User: The target is an RCK N-terminal domain-containing protein from Bacillaceae.

Target sequence: MRFEGMNHIIIIGWSEKAKAAVQEIIKIDQTIDIVVINNAERAPVIEEQERLIYIGGNATDEEILLHANLPKSKGILIFAEERIQANYSIKDSLLVDGKTLLVATVITLMKEKMNLPVPVIAEITSHQHIQLFKDVKVNEFILTKGIISSKIVKSLFPA

Starting binder, a minibinder: MRRGNLEVELYDYIADPDDPDDEDNLYAVFEVINYKKGYVYREYFKKKYLNDEGYRRLYRAMEIFFEMYELQ

Predicted structure:
């Protein structure tokens, strides 16, 4: 499925924080479309919002990002996958942030090649991973241990 | 390029099967080998988004992701 609109927000990963972020976006701008990219086997029901569009696929696939019309978007939020966070071990934090890093790297490379000013904000779940993101020039991230989704969303809306 | 038990290597360039005649629309094929766990798999990214620095950053991101995956 291809999204044909513009000035929308792309959300990658469907978690409780992502659901809360949708509500915050709507409070700020009731007219904005929201495109969710999530794993192909999960096509969540869009019962609450007419302007919430789902695209199933792997966010490291540039064609999926183009189907979400990344070049015409207002911004991109990458949330840590909720299923991985359900495990309470240190391995879960490492696994989650590694996937986020790969997705963010692909998006950043696309943005640079296409000279797009679209901001990308990545959720990092562990402070120890900040340097790994910097190593690959992913410099726009929020450490979310204890942070609510409104802070992440507000990064896309200046003052 | 090998780091510990992982090797990530640009293996080939292949045509997009949906547009096989467009040389600007090639996939760069990266081969990922985990020598400790004994598996090999391939990842595909569009060549047109990769310059020399982009290849280095993508190699590093894949190494990090697959090292973390190995800890599973």
């Amino acid at each position: 499925m291809r999204f044909e609109g513009m000035n929308h927000i792309i959300i990658i990963g469907w978690s409780e924080k992502a659901k809360a972020a949708v509500q915050e976006i709507i409070k700020i701008d009731q007219t904005i479309d929201i495109v969710v990219i999530n794993n192909a086997e999960r096509a969540p029901v869009i019962e609450e919002q007419e302007r919430l569009i789902y695209i199933g696929g792997n966010a490291t696939d540039e064609e999926i990002l183009l189907h979400a019309n990344l070049p015409k978007s207002k911004g991109i939020l990458i949330f840590a996958e909720e299923r991985i966070q359900a495990n309470y071990s240190i391995k879960d934090s490492l696994l989650v942030d590694g996937k986020t890093l790969l997705v963010a790297t692909v998006i950043t490379l696309m943005k640079e090649k296409m000279n797009l000013p679209v901001p990308v904000i990545a959720e990092i779940t562990s402070h120890q991973h900040i340097q790994l993101f910097k190593d690959v020039k992913v410099n726009e991230f929020i450490l979310t241990k204890g942070i609510i989704s409104s802070k992440i969303v507000k990064s896309l809306f200046p003052a | 390029m090998r780091r510990g038990n992982l090797e990530v290597e640009l293996y080939d360039y292949i045509a997009d099967p949906d547009d096989p005649d467009d040389e600007d629309n090639l996939y760069a094929v990266f081969e990922v080998i985990n020598y400790k766990k004994g598996y090999v798999y391939r990842e595909y990214f569009k060549k047109k988004y990769l310059n020399d620095e982009g290849y280095r950053r993508l190699y590093r991101a894949m190494e990090i992701f697959f090292e973390m995956y190995e800890l599973q």

Nothing here is measured: all structures and effects on binding are computed predictions.

Is the predicted effect of A61D with I64V a gain, a loss or no change?

Expert: A loss. Both mutations sit in the binder's helix, where they bring in a charge and shorten a hydrophobic side chain. Neither this variant nor the starting design is placed reliably on the target, so contacts cannot explain the result.

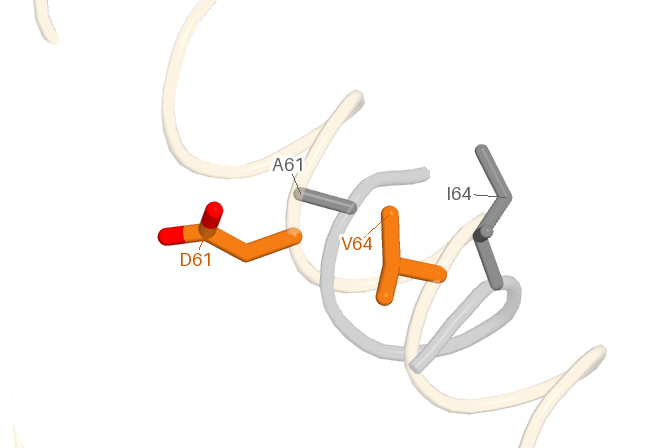
A61D and I64V with no target residue nearby, in the close-up colours of gray for old side chains, orange for new ones and blue for any target residues. Each close-up shows one of several predicted models, with close polar atoms joined by dashes; the description keeps to bonds found in a majority of the models.

User: Claim: E53S is predicted to bind better than the best design so far, still the starting one. Agree or disagree?

Expert: Disagree; it comes out about equal. Serine removes a negative charge from the helix, but the binder's placement remains uncertain. The mutation is not kept.

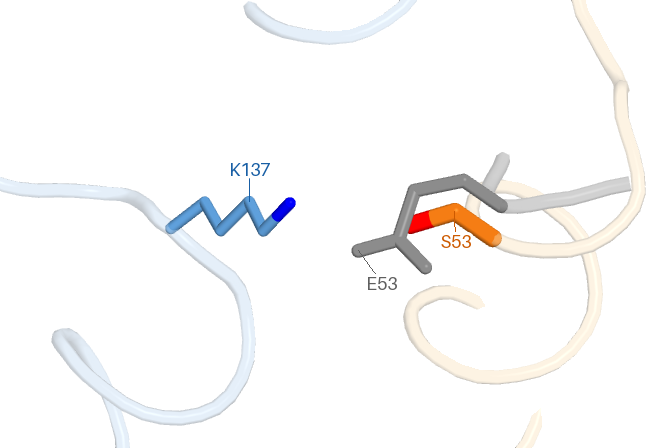
E53S with target residue K137.

User: Sort R57Y with Q72I into one of three bins: predicted stronger binder, weaker binder or no change.

Expert: Weaker binder. The helix trades a positive charge for an aromatic ring, and the last residue becomes hydrophobic. With no dependable pose, neither mutation can be tied to a contact.

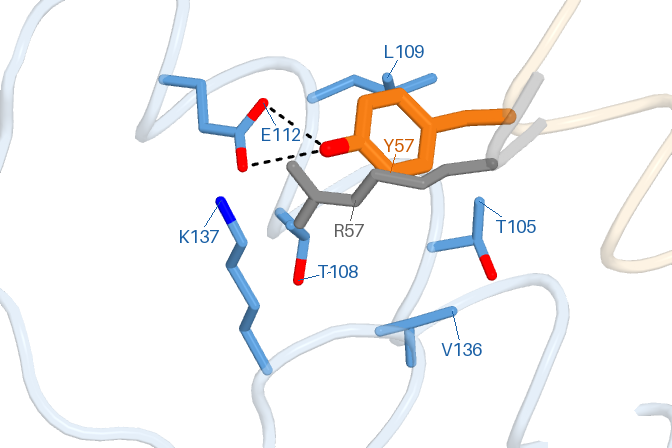
R57Y with target residues including T105, L109 and E112.

User: Is R57E predicted to be an improvement on the best design so far?

Expert: No, a step backward. This mutation alone reverses the charge at that helix position. Arginine may suit the site better, though the docking is too uncertain to identify a partner.

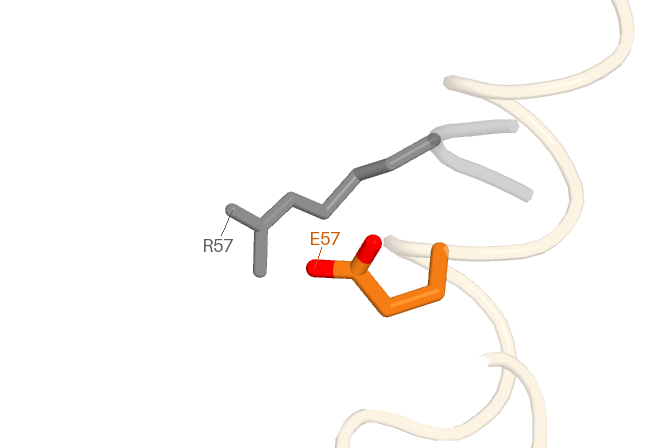
R57E, with the old binder laid onto the new pose and no target residue nearby.

User: How should R57V with L71F rank against the best design so far in predicted binding?

Expert: Below it. Valine is short, uncharged and a poorer helix former than arginine, while phenylalanine adds bulk at the helix's end. The pose is still unresolved, and either mutation could be responsible.

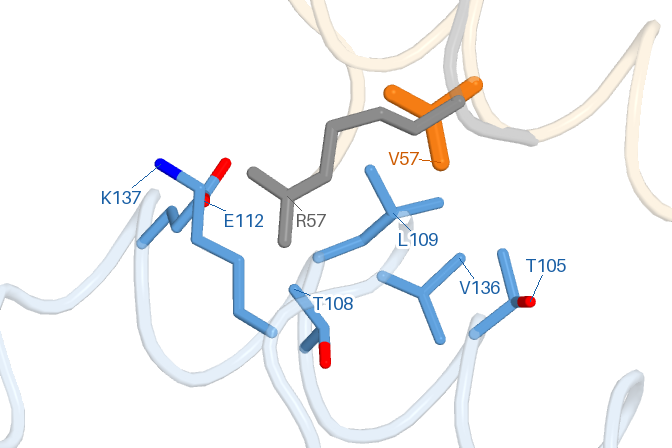
R57V with target residues including T105, L109 and E112.

User: Would Y49T with M62Y be expected to make the binder better?

Expert: Probably not; it looks worse. A binder loop loses an aromatic ring and the helix gains one. No trustworthy interface appears, so their effects cannot be separated.

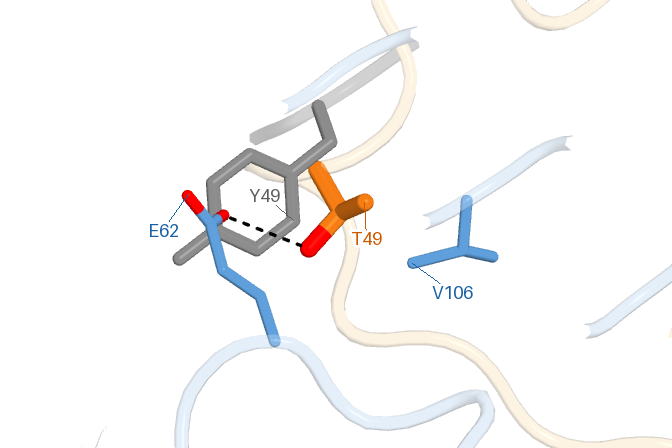
Y49T with target residues E62 and V106, the old binder laid onto the new pose.

User: Gain, loss or no change in predicted binding from K48R with R57Y?

Expert: Loss, again without a settled pose. K48R preserves a positive charge in a loop, while R57Y removes one from the helix. Every variant replacing binder R57 has fared worse, which suggests the arginine is useful, although only R57E tests that position alone.

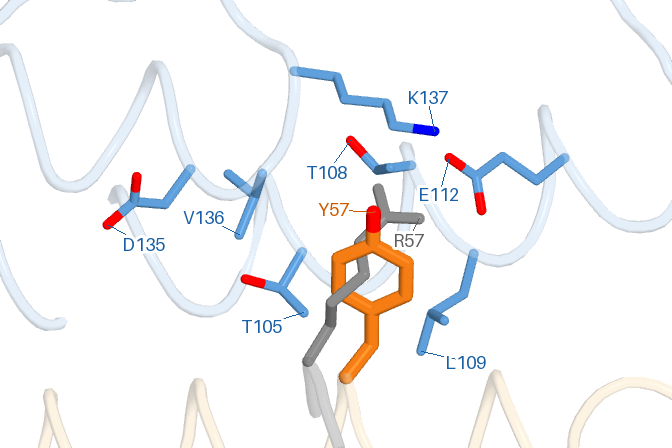
R57Y with target residues including T105, E112 and D135.

User: Claim: the L50E variant is a better predicted binder than the best design so far. Agree or disagree?

Expert: Disagree; it is predicted to bind worse. A hydrophobic residue in the loop before the helix becomes acidic. That might disturb local packing, but there are no reliable target contacts to compare.

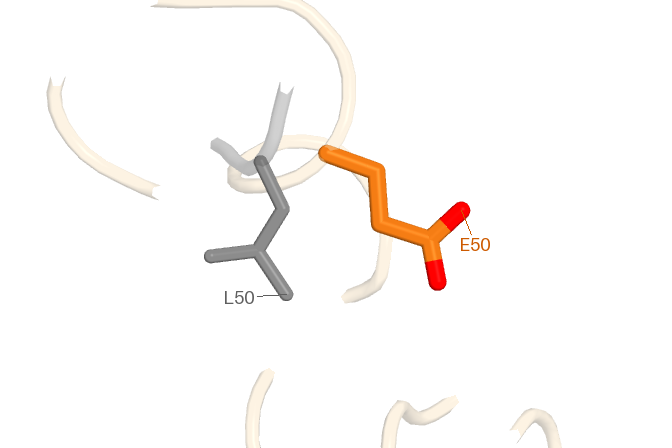
L50E, with the old binder laid onto the new pose and no target residue nearby.

User: Which bin does the prediction put F45G in: stronger binder, weaker binder or no change?

Expert: Weaker binder. Glycine removes an entire aromatic side chain from the fourth strand and makes the backbone more flexible. Either could hurt, though the placement is too doubtful to say. The starting design remains the best design so far.

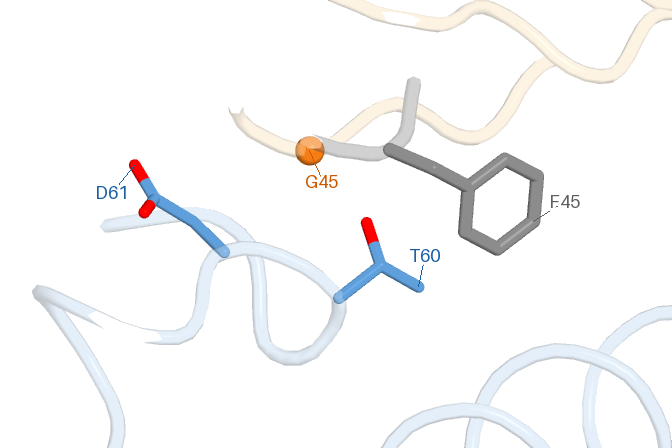
F45G with target residues T60 and D61, the old binder laid onto the new pose.

User: Does the prediction make N34S an improvement on the best design so far?

Expert: Yes, a large improvement, and it is carried forward. The binder now takes a defined position on the target. Yet S34, in the third strand, makes no consistent contact with it, so the benefit is presumably indirect, perhaps through the binder's own fold.

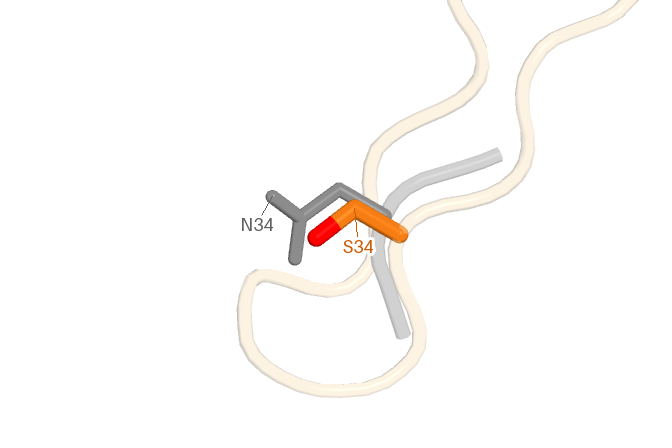
N34S, with no target residue close enough to draw.

User: Where should G54Y with L58Y rank in predicted binding against the best design so far?

Expert: Far below it. Beforehand, binder G54 grazes target L109, and binder L58 lightly touches target L102, T105, V106 and L109. With tyrosines at both helix positions, the defined pose disappears. The rings may be too bulky for this space, though neither is tested alone.

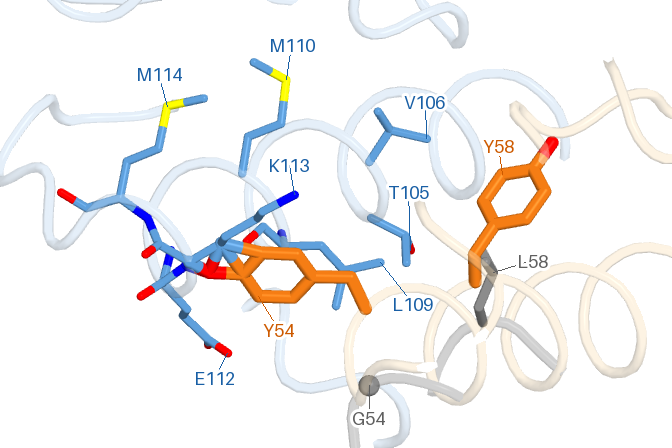
G54Y and L58Y with target residues including T105, V106 and L109.

User: Would I64V make the binder better in the predictions?

Expert: Probably, yes, and it is kept. Valine rests against target L101 and L132 just as isoleucine does, and binder A61 gains packing against target L101. The smaller side chain may let the helix sit closer while remaining hydrophobic. Its earlier loss came alongside A61D and before N34S.

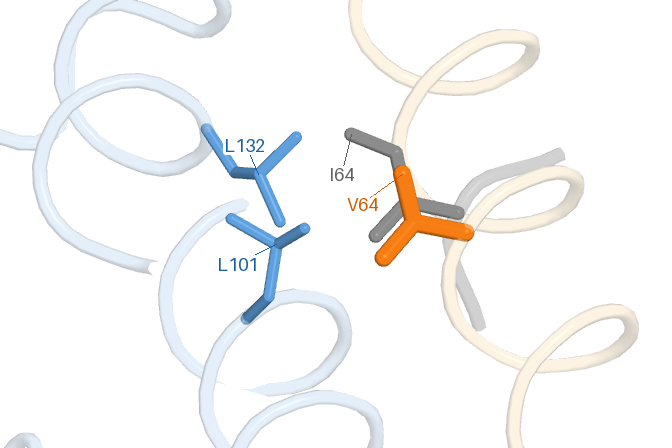
I64V with target residues L101 and L132.

User: Is A61D a predicted gain, loss or no change?

Expert: A large loss. Binder A61 nestles against target L101, L102 and T105, and with aspartate there the binder no longer docks reliably. Burying a charge beside leucines is costly without a polar partner, which this arrangement may fail to supply.

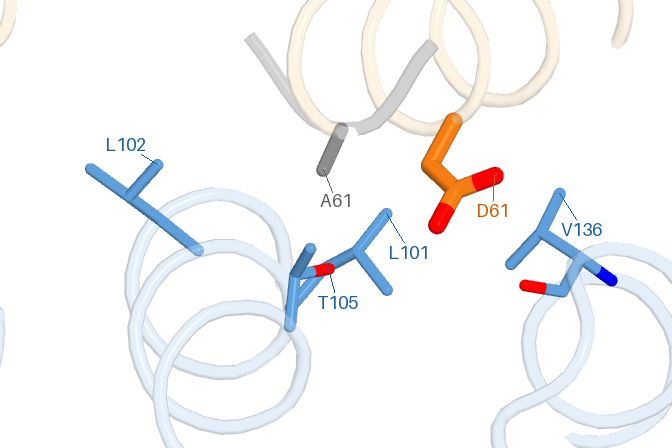
A61D with target residues L101, L102, T105 and V136.

User: Claim: P17E is expected to bind better than the best design so far. Agree or disagree?

Expert: Disagree; it is expected to bind far worse. Neither residue at this loop position holds a contact with the target. Elsewhere, binder F65 loses its packing on target L102, while binder M62 picks that leucine up. Proline may help shape the binder by stiffening the loop, but the contacts do not establish that.

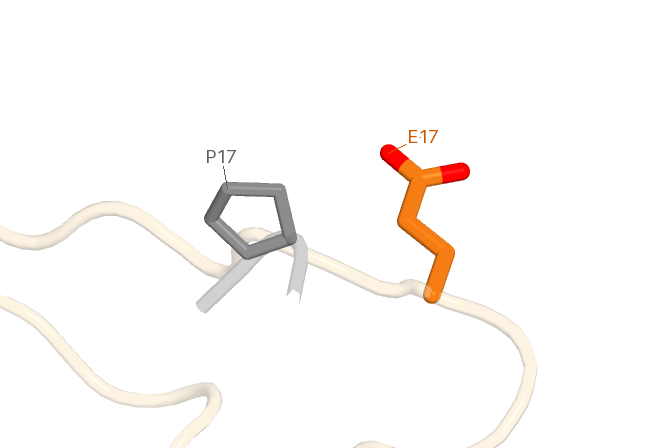
P17E, with the old binder laid onto the new pose and no target residue nearby.

User: Sort Y69F by predicted effect: stronger binder, weaker binder or no change.

Expert: No change to speak of, so tyrosine stays. Near the helix's end, the tyrosine lies against target L95, whereas phenylalanine lies against target Y88. One packing contact seems to substitute for another, and the hydroxyl appears dispensable.

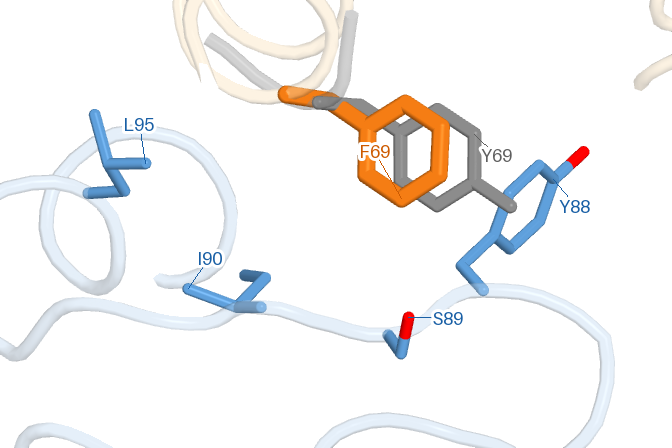
Y69F with target residues Y88, S89, I90 and L95.

User: Is L26Q with R60N predicted to improve on the best design so far?

Expert: Yes, an improvement, and both are kept. Binder position 26, in the third strand, has no lasting target contact either way. In the helix, binder R60 leans on target V136, while asparagine finds no regular partner.

The pose also shifts. Binder F30 now packs against target L102, and target D92 gains a salt bridge from binder K37 and a hydrogen bond from binder Y39. Binder K46 leaves target E62, and binder Y49 leaves target M110 and K113. The new contacts plausibly outweigh the lost ones, but neither mutation can be credited alone.

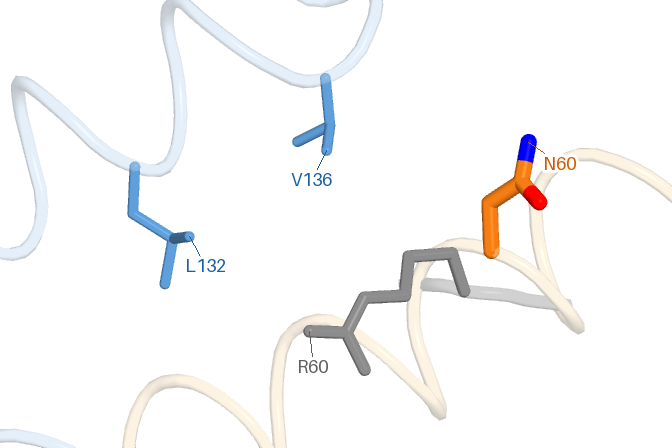
R60N with target residues L132 and V136.

User: How does I14V with A61D rank against the best design so far in modelled binding?

Expert: Above it, and both are carried forward. Position 14, in the binder's second strand, stays off the interface. Binder A61 packs against target L101, whereas aspartate reaches target L101, L102 and T105 and hydrogen-bonds to that threonine.

Binder E43 also gains packing on target K99, binder F65 meets target L101, and binder R57 hydrogen-bonds to the backbone of target D135. Binder Y41 loses target K99, and binder V64 and M68 lose target F133.

Both earlier variants with A61D fared worse. The shifted pose may now give aspartate a polar partner, but I14V arrives with it and could also be responsible.

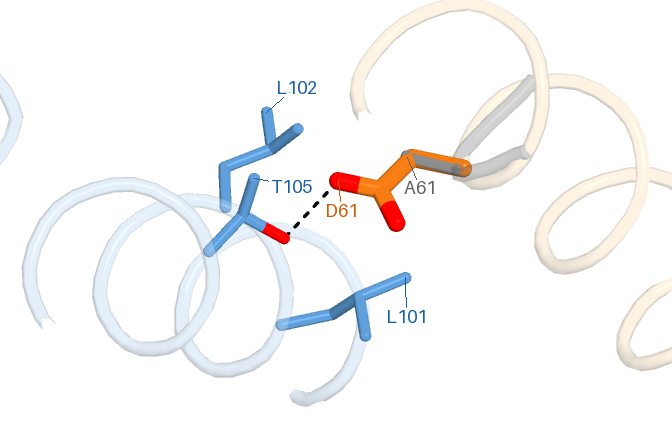
A61D with target residues L101, L102 and T105.

User: Would L58M be predicted to make the binder better?

Expert: Probably not; it looks far worse. Binder L58 only brushes target L102 and T105, yet with methionine the pose becomes unreliable. Such light contacts hardly explain the drop. Leucine's branched shape may help brace the helix within the binder, which would also fit the loss with G54Y and L58Y.

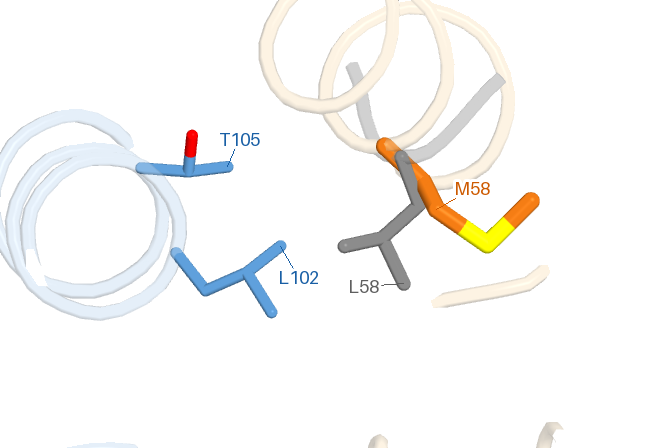
L58M with target residues L102 and T105, the variant laid onto the earlier design's pose.

User: Which design is best overall, and what does this target want from a binder?

Expert: The best carries I14V, L26Q, N34S, R60N, A61D and I64V. It ranks far above the start, with a confidently predicted interface.

Final sequence: MRRGNLEVELYDYVADPDDPDDEDNQYAVFEVISYKKGYVYREYFKKKYLNDEGYRRLYNDMEVFFEMYELQ

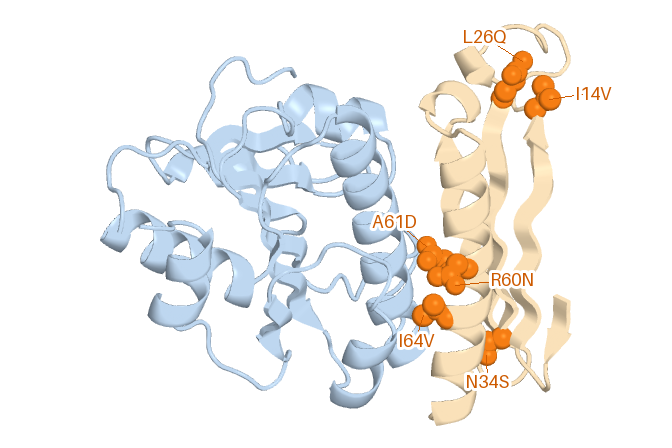
The final complex, with the target pale blue, the binder pale orange and side chains that differ from the start as orange spheres.

The predictions favor hydrophobic cover for the target's leucine-rich helical surface. Binder F30, Y41, F45 and F65 place aromatic rings on target L102, with F65 also reaching target L94 and L101. Binder V64 fits against target L101 and L132, where valine does better than isoleucine, and binder M68 covers target L94 and L132. Binder position 69 accepts either tyrosine or phenylalanine in the one setting tested.

Around that patch, they favor matched polar groups, though most of these pairings are not tested individually. Target D92 takes a salt bridge from binder K37 and hydrogen bonds from binder Y39 and Q72. Binder E43, K46 and R57 form salt bridges with target K99, E63 and E112 respectively, and binder N60 hydrogen-bonds to target D135 in the final pose. Aspartate at binder position 61 is favored only in the design where it hydrogen-bonds to target T105.

The predictions argue against replacing binder R57 or L58, putting tyrosines at both 54 and 58, stripping F45 to glycine, or putting glutamate at 17 or 50. They also favor keeping serine at binder position 34, which brings a large predicted gain without any consistent contact with the target.